Mutating a minibinder against a BolA family regulator

The target is a BolA family transcriptional regulator from Gammaproteobacteria.

Target sequence: MSIQQSINASLKESFNPTELIIKNQSHLHKNHDEYRENSHFSVTIVSKCFEGISRINRHKMVYNSLRALLKKNIHALKIKAMTPQEYS

Starting minibinder: QQDDDYDFWLKIYRVEGASGDDAEFFIYVYDNKNDKLKAEARVSRKNIKEASKEIAKEIGIDTDEMLEFLEEIFEDFLEWQ

A model of the two together, with the target as the first chain:
Amino acid sequence: MSIQQSINASLKESFNPTELIIKNQSHLHKNHDEYRENSHFSVTIVSKCFEGISRINRHKMVYNSLRALLKKNIHALKIKAMTPQEYS
Amino acid sequence: QQDDDYDFWLKIYRVEGASGDDAEFFIYVYDNKNDKLKAEARVSRKNIKEASKEIAKEIGIDTDEMLEFLEEIFEDFLEWQ
Repeated sequence: MSIQQSINASLKESFNPTELIIKNQSHLHKNHDEYRENSHFSVTIVSKCFEGISRINRHKMVYNSLRALLKKNIHALKIKAMTPQEYS
Repeated sequence: QQDDDYDFWLKIYRVEGASGDDAEFFIYVYDNKNDKLKAEARVSRKNIKEASKEIAKEIGIDTDEMLEFLEEIFEDFLEWQ
């Protein structure tokens, strides 16, 4: 299972999102001395789970769902976490 | 009113080559509407309280909430290989 597939599975299980967009952006950082494939990801996630939740706590929730993956390979994670109402 | 619900997003980088007590990370905070950078810091054990205060001030959130978030990220980076 790829890192991106693992991110997708974890976020689906944790948040049952109405929208989930994951982009591998590692290629945008090729000029780093320690460039690695599958190291930079952008996540846009839309879920009812974020209703009534502060902006910083939404990031905490997503970060915690992915912390095992962040410890292994992921160098940078970009998170946009929204409710369905906010996404439209 | 609806735009106030998610007015920023975060990008967090691990600093390679440092581990344990010397671990560091970069955090970048962007305006969600225009993707302009609102705040940035290089966070370490030595400056985490000051960094949390500076970021919280720039994006208008509670300093203790920001500190708690940065501490949790920092603890995870201490366990990285």

All structures and binding effects described here were computed, and none was measured.

Round 1 introduced Y13E/E72L, and computed binding went up. In the binder's second helix, E72 had formed a salt bridge with target K60 and a hydrogen bond to N64, whereas leucine lay against target Y63. In the first strand, E13 kept the tyrosine's contact with target A76 but lost H75. Covering an aromatic ring with leucine may have helped, though neither mutation was tested alone. This design became the incumbent, the running best on which later mutations were made.

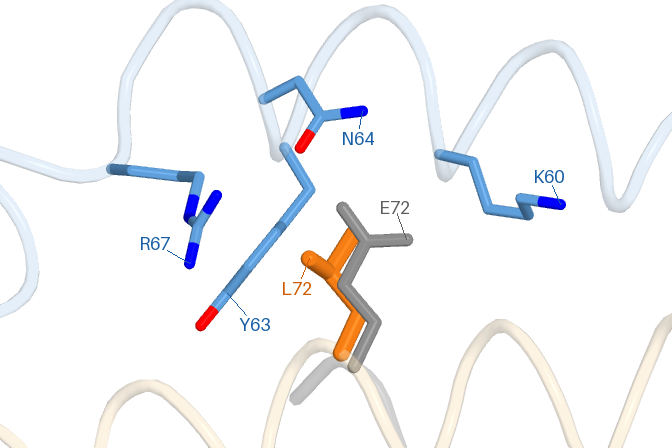
E72L near target K60, Y63, N64 and R67, with the old side chain gray, the new one orange and target residues blue. Dashes in these pictures mark polar contacts in a single prediction; the description keeps to bonds found in a majority of the models.

Round 2 tried E65G, which left computed binding essentially unchanged. This second-helix glutamate had touched target I56 and hydrogen-bonded to N57, while glycine only grazed I56 and K60. The side chain seemed dispensable, and the incumbent stayed.

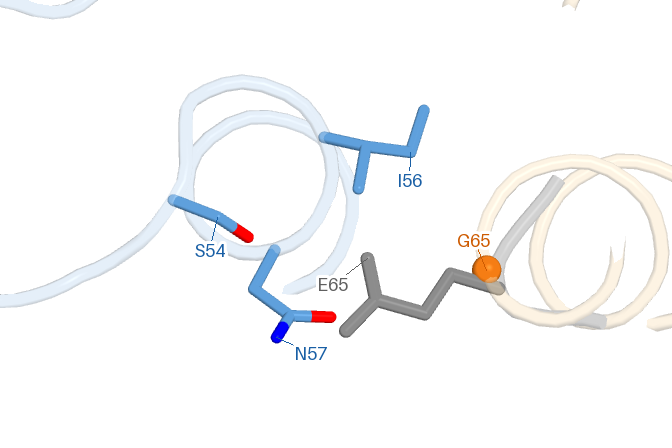
E65G beside target S54, I56 and N57.

In round 3, F69D made the modelled interaction much weaker. From the second helix, the phenylalanine had nestled among target I56, H59, K60 and Y63. The variant could not be placed reliably, so its contacts were unknown, but a short, charged aspartate probably suited that largely nonpolar pocket poorly.

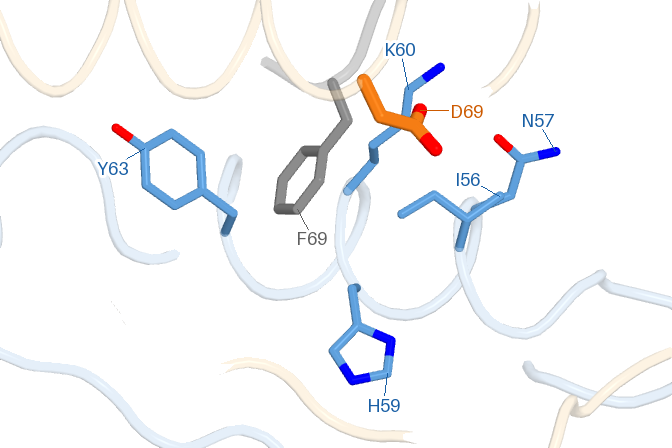
F69D, overlaid on the earlier design's pose, with target I56, H59, K60 and Y63.

Round 4's mutation, E68Y, was computed to be unfavorable. The neighboring glutamate had paired with the positive charge of target K60, which tyrosine hardly reached. Binder F8 also lost target I56, and binder E13 approached the like-charged target E34. The missing salt bridge was one plausible cause.

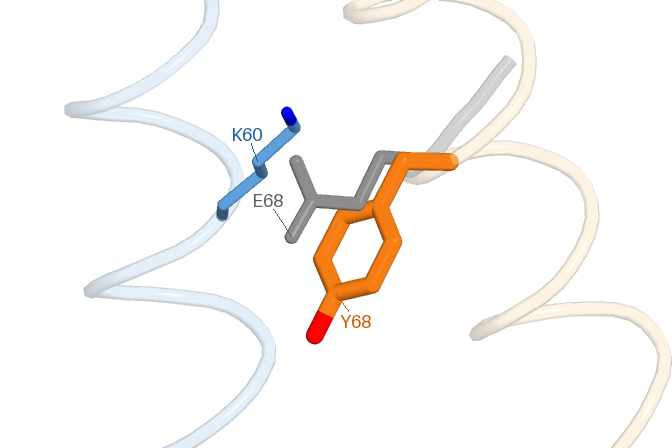
E68Y beside target K60.

With W9Y/K11L/E65K in round 5, computed binding held level. In the first strand, Y9 touched target K78 and K80 as tryptophan had, and L11 settled against K78, which the lysine had only brushed. K65 gave up the hydrogen bond to target N57, again suggesting that it mattered little. None was kept.

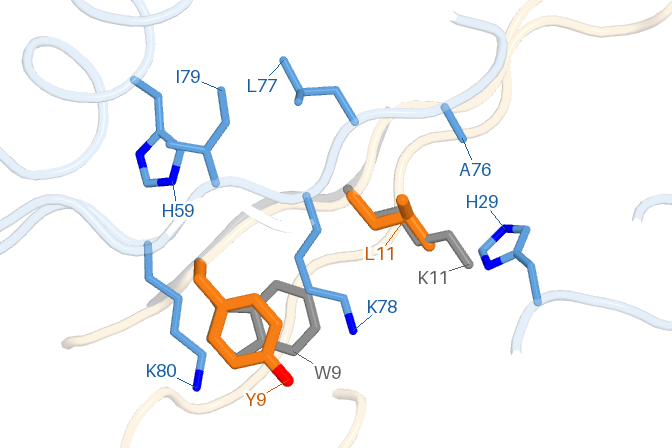
W9Y and K11L near target H59 and A76 through K80.

Round 6 tested Y6K, and the modelled interaction got much stronger. In the loop before the first strand, Y6 had made a backbone hydrogen bond to target R55; lysine scarcely touched that residue. Meanwhile binder W9 left target K78 and gained R55, H59 and A81. The benefit may therefore have come indirectly, from a resettling of the strand, since the lysine's own contacts did not explain it. This became the incumbent.

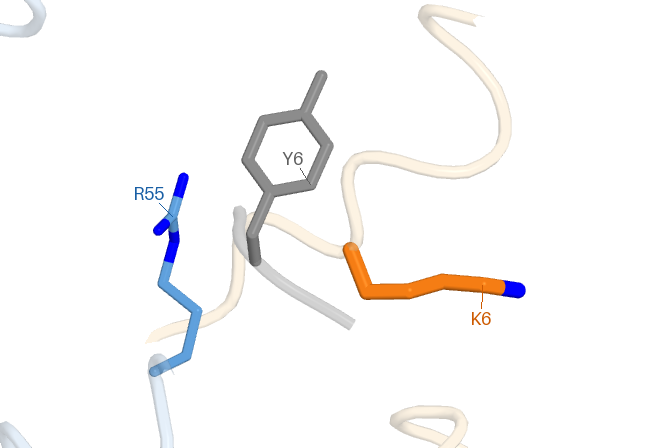
Y6K beside target R55.

Computed binding went down sharply with K11N/L72T in round 7. N11 still met target K78 but lost L77. Threonine, shorter than leucine and a poorer helix former, let go of target Y63 and only skimmed K60. Binder W9 also slipped off target R55 and H59. Lost nonpolar packing was a likely cause, but the blame could not be divided between the mutations.

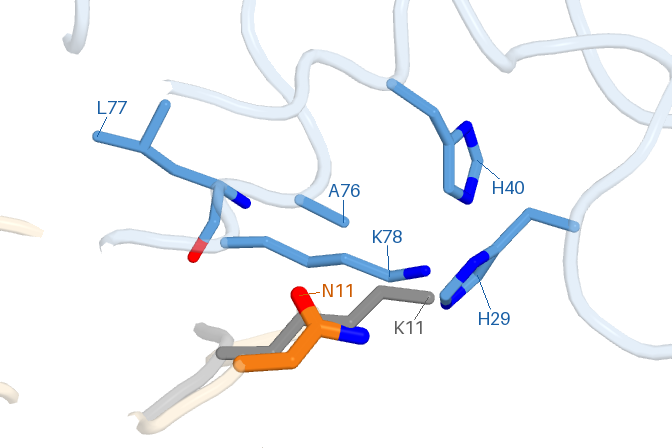
K11N near target H29, H40, A76, L77 and K78.

In round 8, F69R was computed to be strongly unfavorable. The ring's contacts with target I56, H59, K60 and Y63 gave way to a complex too uncertain to interpret. In this incumbent, a flexible, charged side chain apparently could not stand in for the phenylalanine.

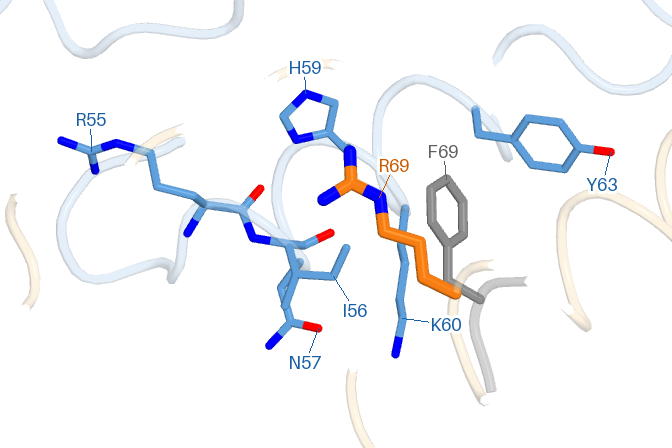
F69R, overlaid on the earlier design's pose, with target R55, I56, H59, K60 and Y63.

Round 9 combined R14S/E65K/I73V, and the modelled interaction got weaker. In the first strand, R14 had reached the backbone of target L70, K71 and I74, while serine bonded only to H75. In the second helix, the smaller V73 lost target Y63, as did binder D76. Position 65 remained marginal, so the shortened side chains at 14 and 73 were the likelier causes.

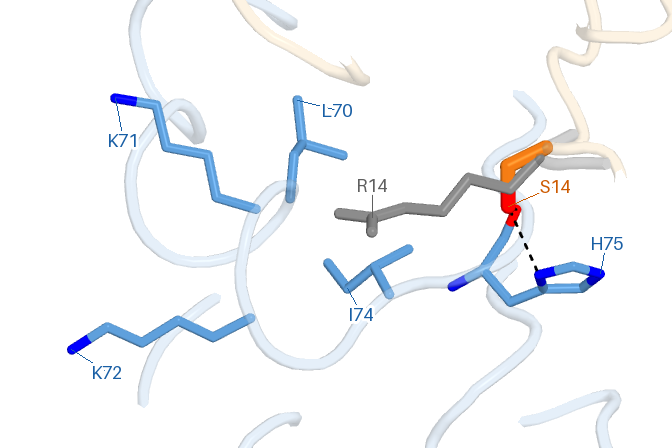
R14S near target L70, K71, I74 and H75.

Round 10 brought F8Y/W9S/K49R, and computed binding went up. Y8 kept the ring's contacts with target R55 and H59 and added a hydrogen bond to the I56 backbone. W9 had spread across target R55, H59 and I79 through M82, whereas serine touched only K80, which binder N32 now met too. Position 49, in the first helix, stayed off the interface. No mutation could be credited alone, but the bulky tryptophan was evidently not required. The trio entered the incumbent.

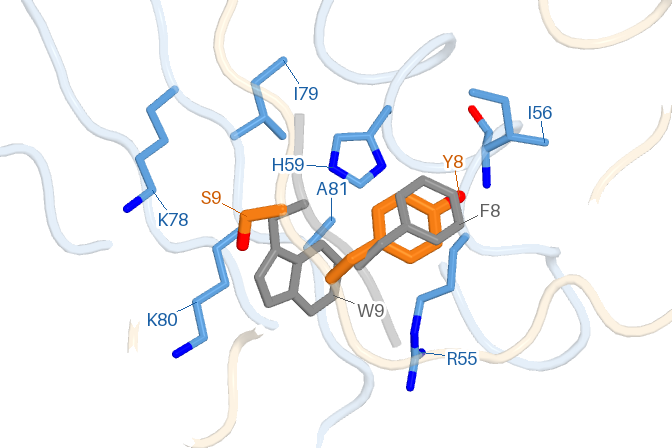
W9S and F8Y near target R55, I56, H59 and K78 through A81.

The round 11 pair, Q2F/N32E, weakened the modelled interaction. Position 2, in the opening loop, had no lasting target contact either way. In another loop, E32 kept the asparagine's contact with target K80 and added salt bridges to K78 and K80. These attractive-looking contacts did not explain the decline.

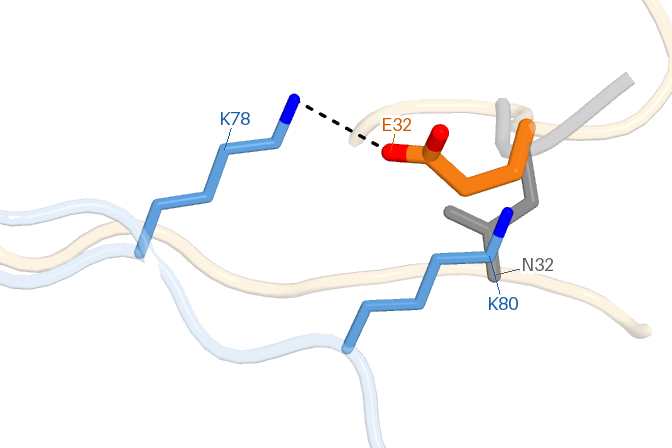
N32E beside target K78 and K80.

Round 12 tried D4S/Y8F, with no appreciable change in computed binding. Loop residue 4 lost a faint contact with target R55, and binder K6 lost a backbone hydrogen bond it had by then formed there. F8 still lay against target R55 and H59 without the bond to I56, suggesting that the ring mattered more than the hydroxyl. The incumbent stayed.

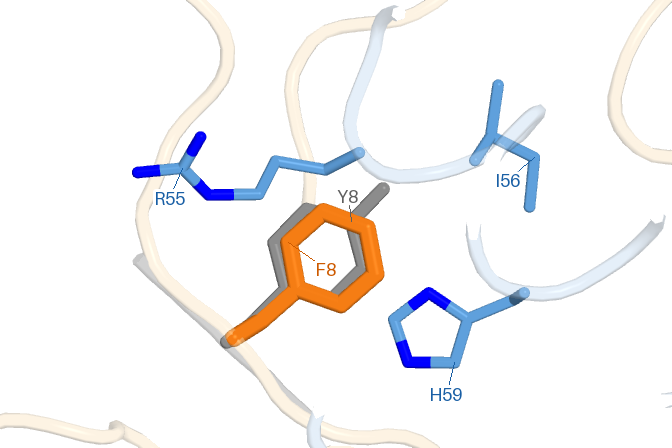
Y8F beside target R55, I56 and H59.

Round 13 applied F69R to the newer incumbent, and computed binding was about the same. Arginine kept only target K60 of the phenylalanine's partners, and binder Y8 and L10 loosened their hold on target H59. However, binder D5 gained contact with target S54 and a salt bridge to R55, which may have compensated. The contrast with round 8 showed that a mutation's effect could depend on the surrounding sequence. It was not adopted.

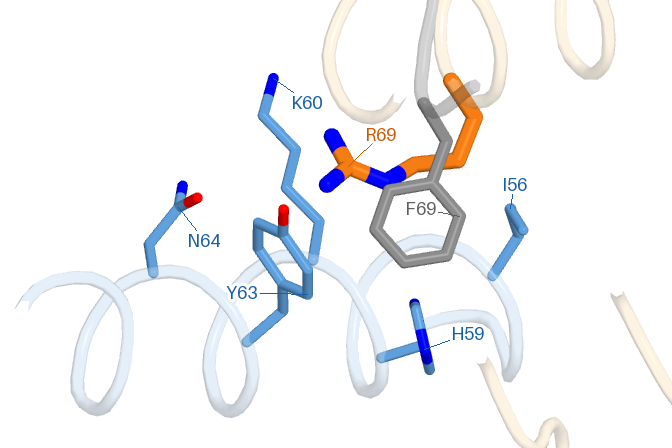
F69R near target I56, H59, K60, Y63 and N64.

In round 14, N32E alone was computed to be unfavorable. The glutamate still touched target K80, this time forming a salt bridge with R55, while binder I12 lost target Y63. Both designs carrying E32 had thus gained charge pairs yet fared worse. Exposed salt bridges often barely repay the cost of displacing water, though the cause here remained uncertain.

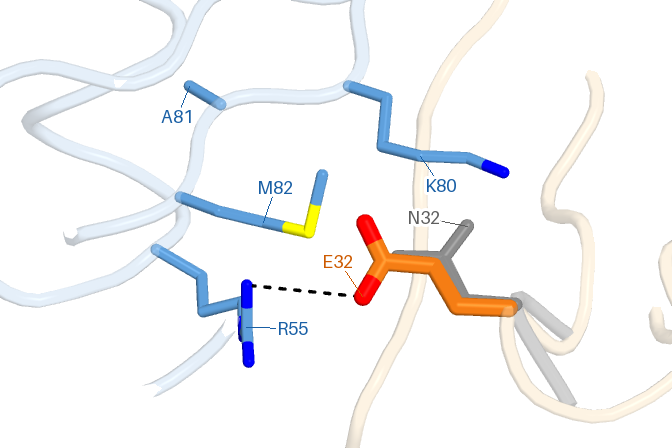
N32E near target R55, K80, A81 and M82.

R14K/W80Q, in round 15, left the modelled interaction about as strong as before. K14 preserved the backbone pairing with target H75 and reached the backbone of L70 and K71. At the end of the second helix, Q80 lost the tryptophan's contact with target L70 but stayed against K71 and hydrogen-bonded to its backbone. The exchanges seemed to balance, and neither was retained.

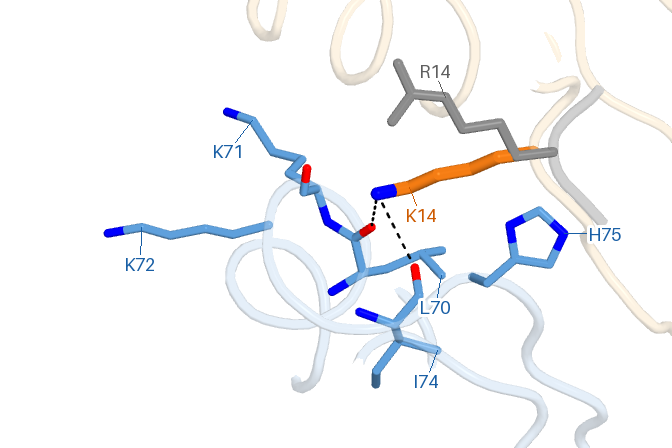
R14K near target L70, K71, I74 and H75.

Round 16 combined Q2F/I55L/F69R, and computed binding dropped steeply. Binder positions 2 and 55, the latter in the first helix, made no stable target contact before or after. R69 touched target I56, K60 and Y63 but lost H59. Since F69R alone had been neutral in this incumbent, the other mutations or the combination probably mattered, perhaps through the binder's fold. The contacts did not settle it.

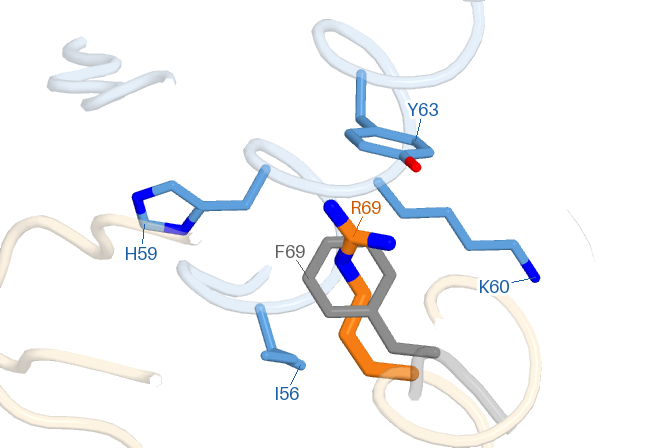
F69R among target I56, H59, K60 and Y63.

Round 17 paired D4G/Y8F, and computed binding hardly moved. Glycine dropped the aspartate's glancing contact with target R55. F8 again stayed against target R55 and H59 without bonding to I56, reinforcing round 12. The incumbent stood.

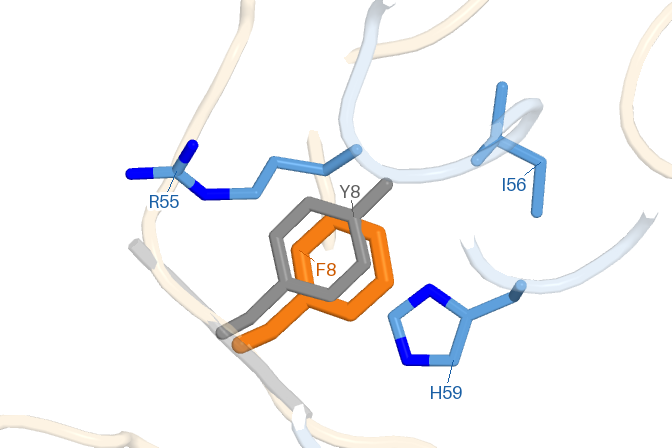
Y8F near target R55, I56 and H59.

In round 18, K11A/E16D/E68D made the modelled interaction weaker. A11 still touched target K78. In the loop after the first strand, D16 kept the salt bridge to target R36, the hydrogen bond to H75 and the proximity to like-charged E34, but no longer rested against H75. D68 lost the salt bridge to target K60, apparently being too short. That echoed round 4, although the mutations were not separated.

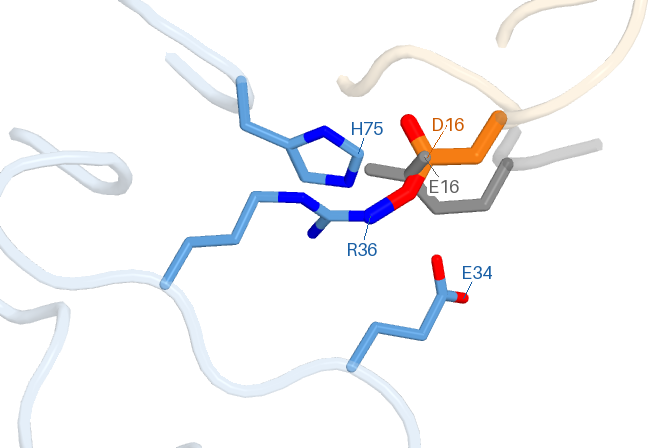
E16D near target E34, R36 and H75.

The best design overall came from round 10 and carried Y6K/F8Y/W9S/Y13E/K49R/E72L. Its computed binding was far stronger than the starting design's, and its interface was predicted with confidence.

Final minibinder: QQDDDKDYSLKIERVEGASGDDAEFFIYVYDNKNDKLKAEARVSRKNIREASKEIAKEIGIDTDEMLEFLELIFEDFLEWQ

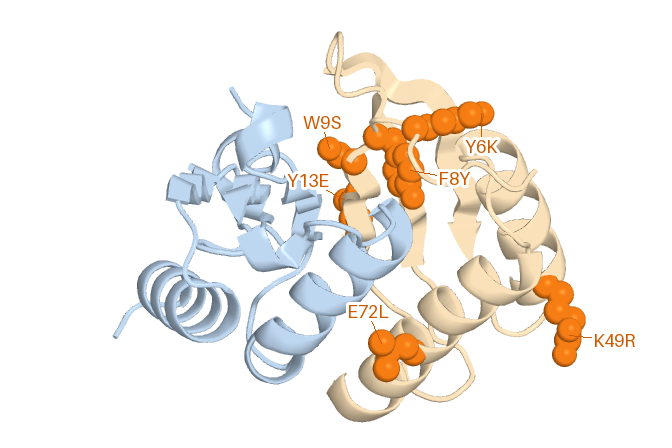
The final complex, with the target pale blue, the binder pale orange and side chains that differ from the start as orange spheres.

The predictions favored a binder that gripped this target with both a strand and a helix. Along the strand, binder L10, I12 and R14 paired through their backbones with target I79, L77 and H75. Position 8 suited an aromatic ring against target R55 and H59, position 9 could be small, and position 14 appeared to suit a long, basic side chain. In the preceding loop, lysine was strongly preferred to tyrosine at 6.

On the helix, the predictions favored phenylalanine at 69, among target I56, H59, K60 and Y63, with sizeable aliphatic residues at 72 and 73 covering Y63. Acidic binder residues E68, D7, E16, D76 and E79 met target K60, R55, R36, R67 and K71, respectively, while positions 4 and 65 seemed permissive. The changes to avoid were glutamate at 32, loss of the glutamate at 68 and, less certainly, smaller side chains at 72 or 73. Charge at 69 was also risky, being neutral in one setting and strongly disfavored in the others.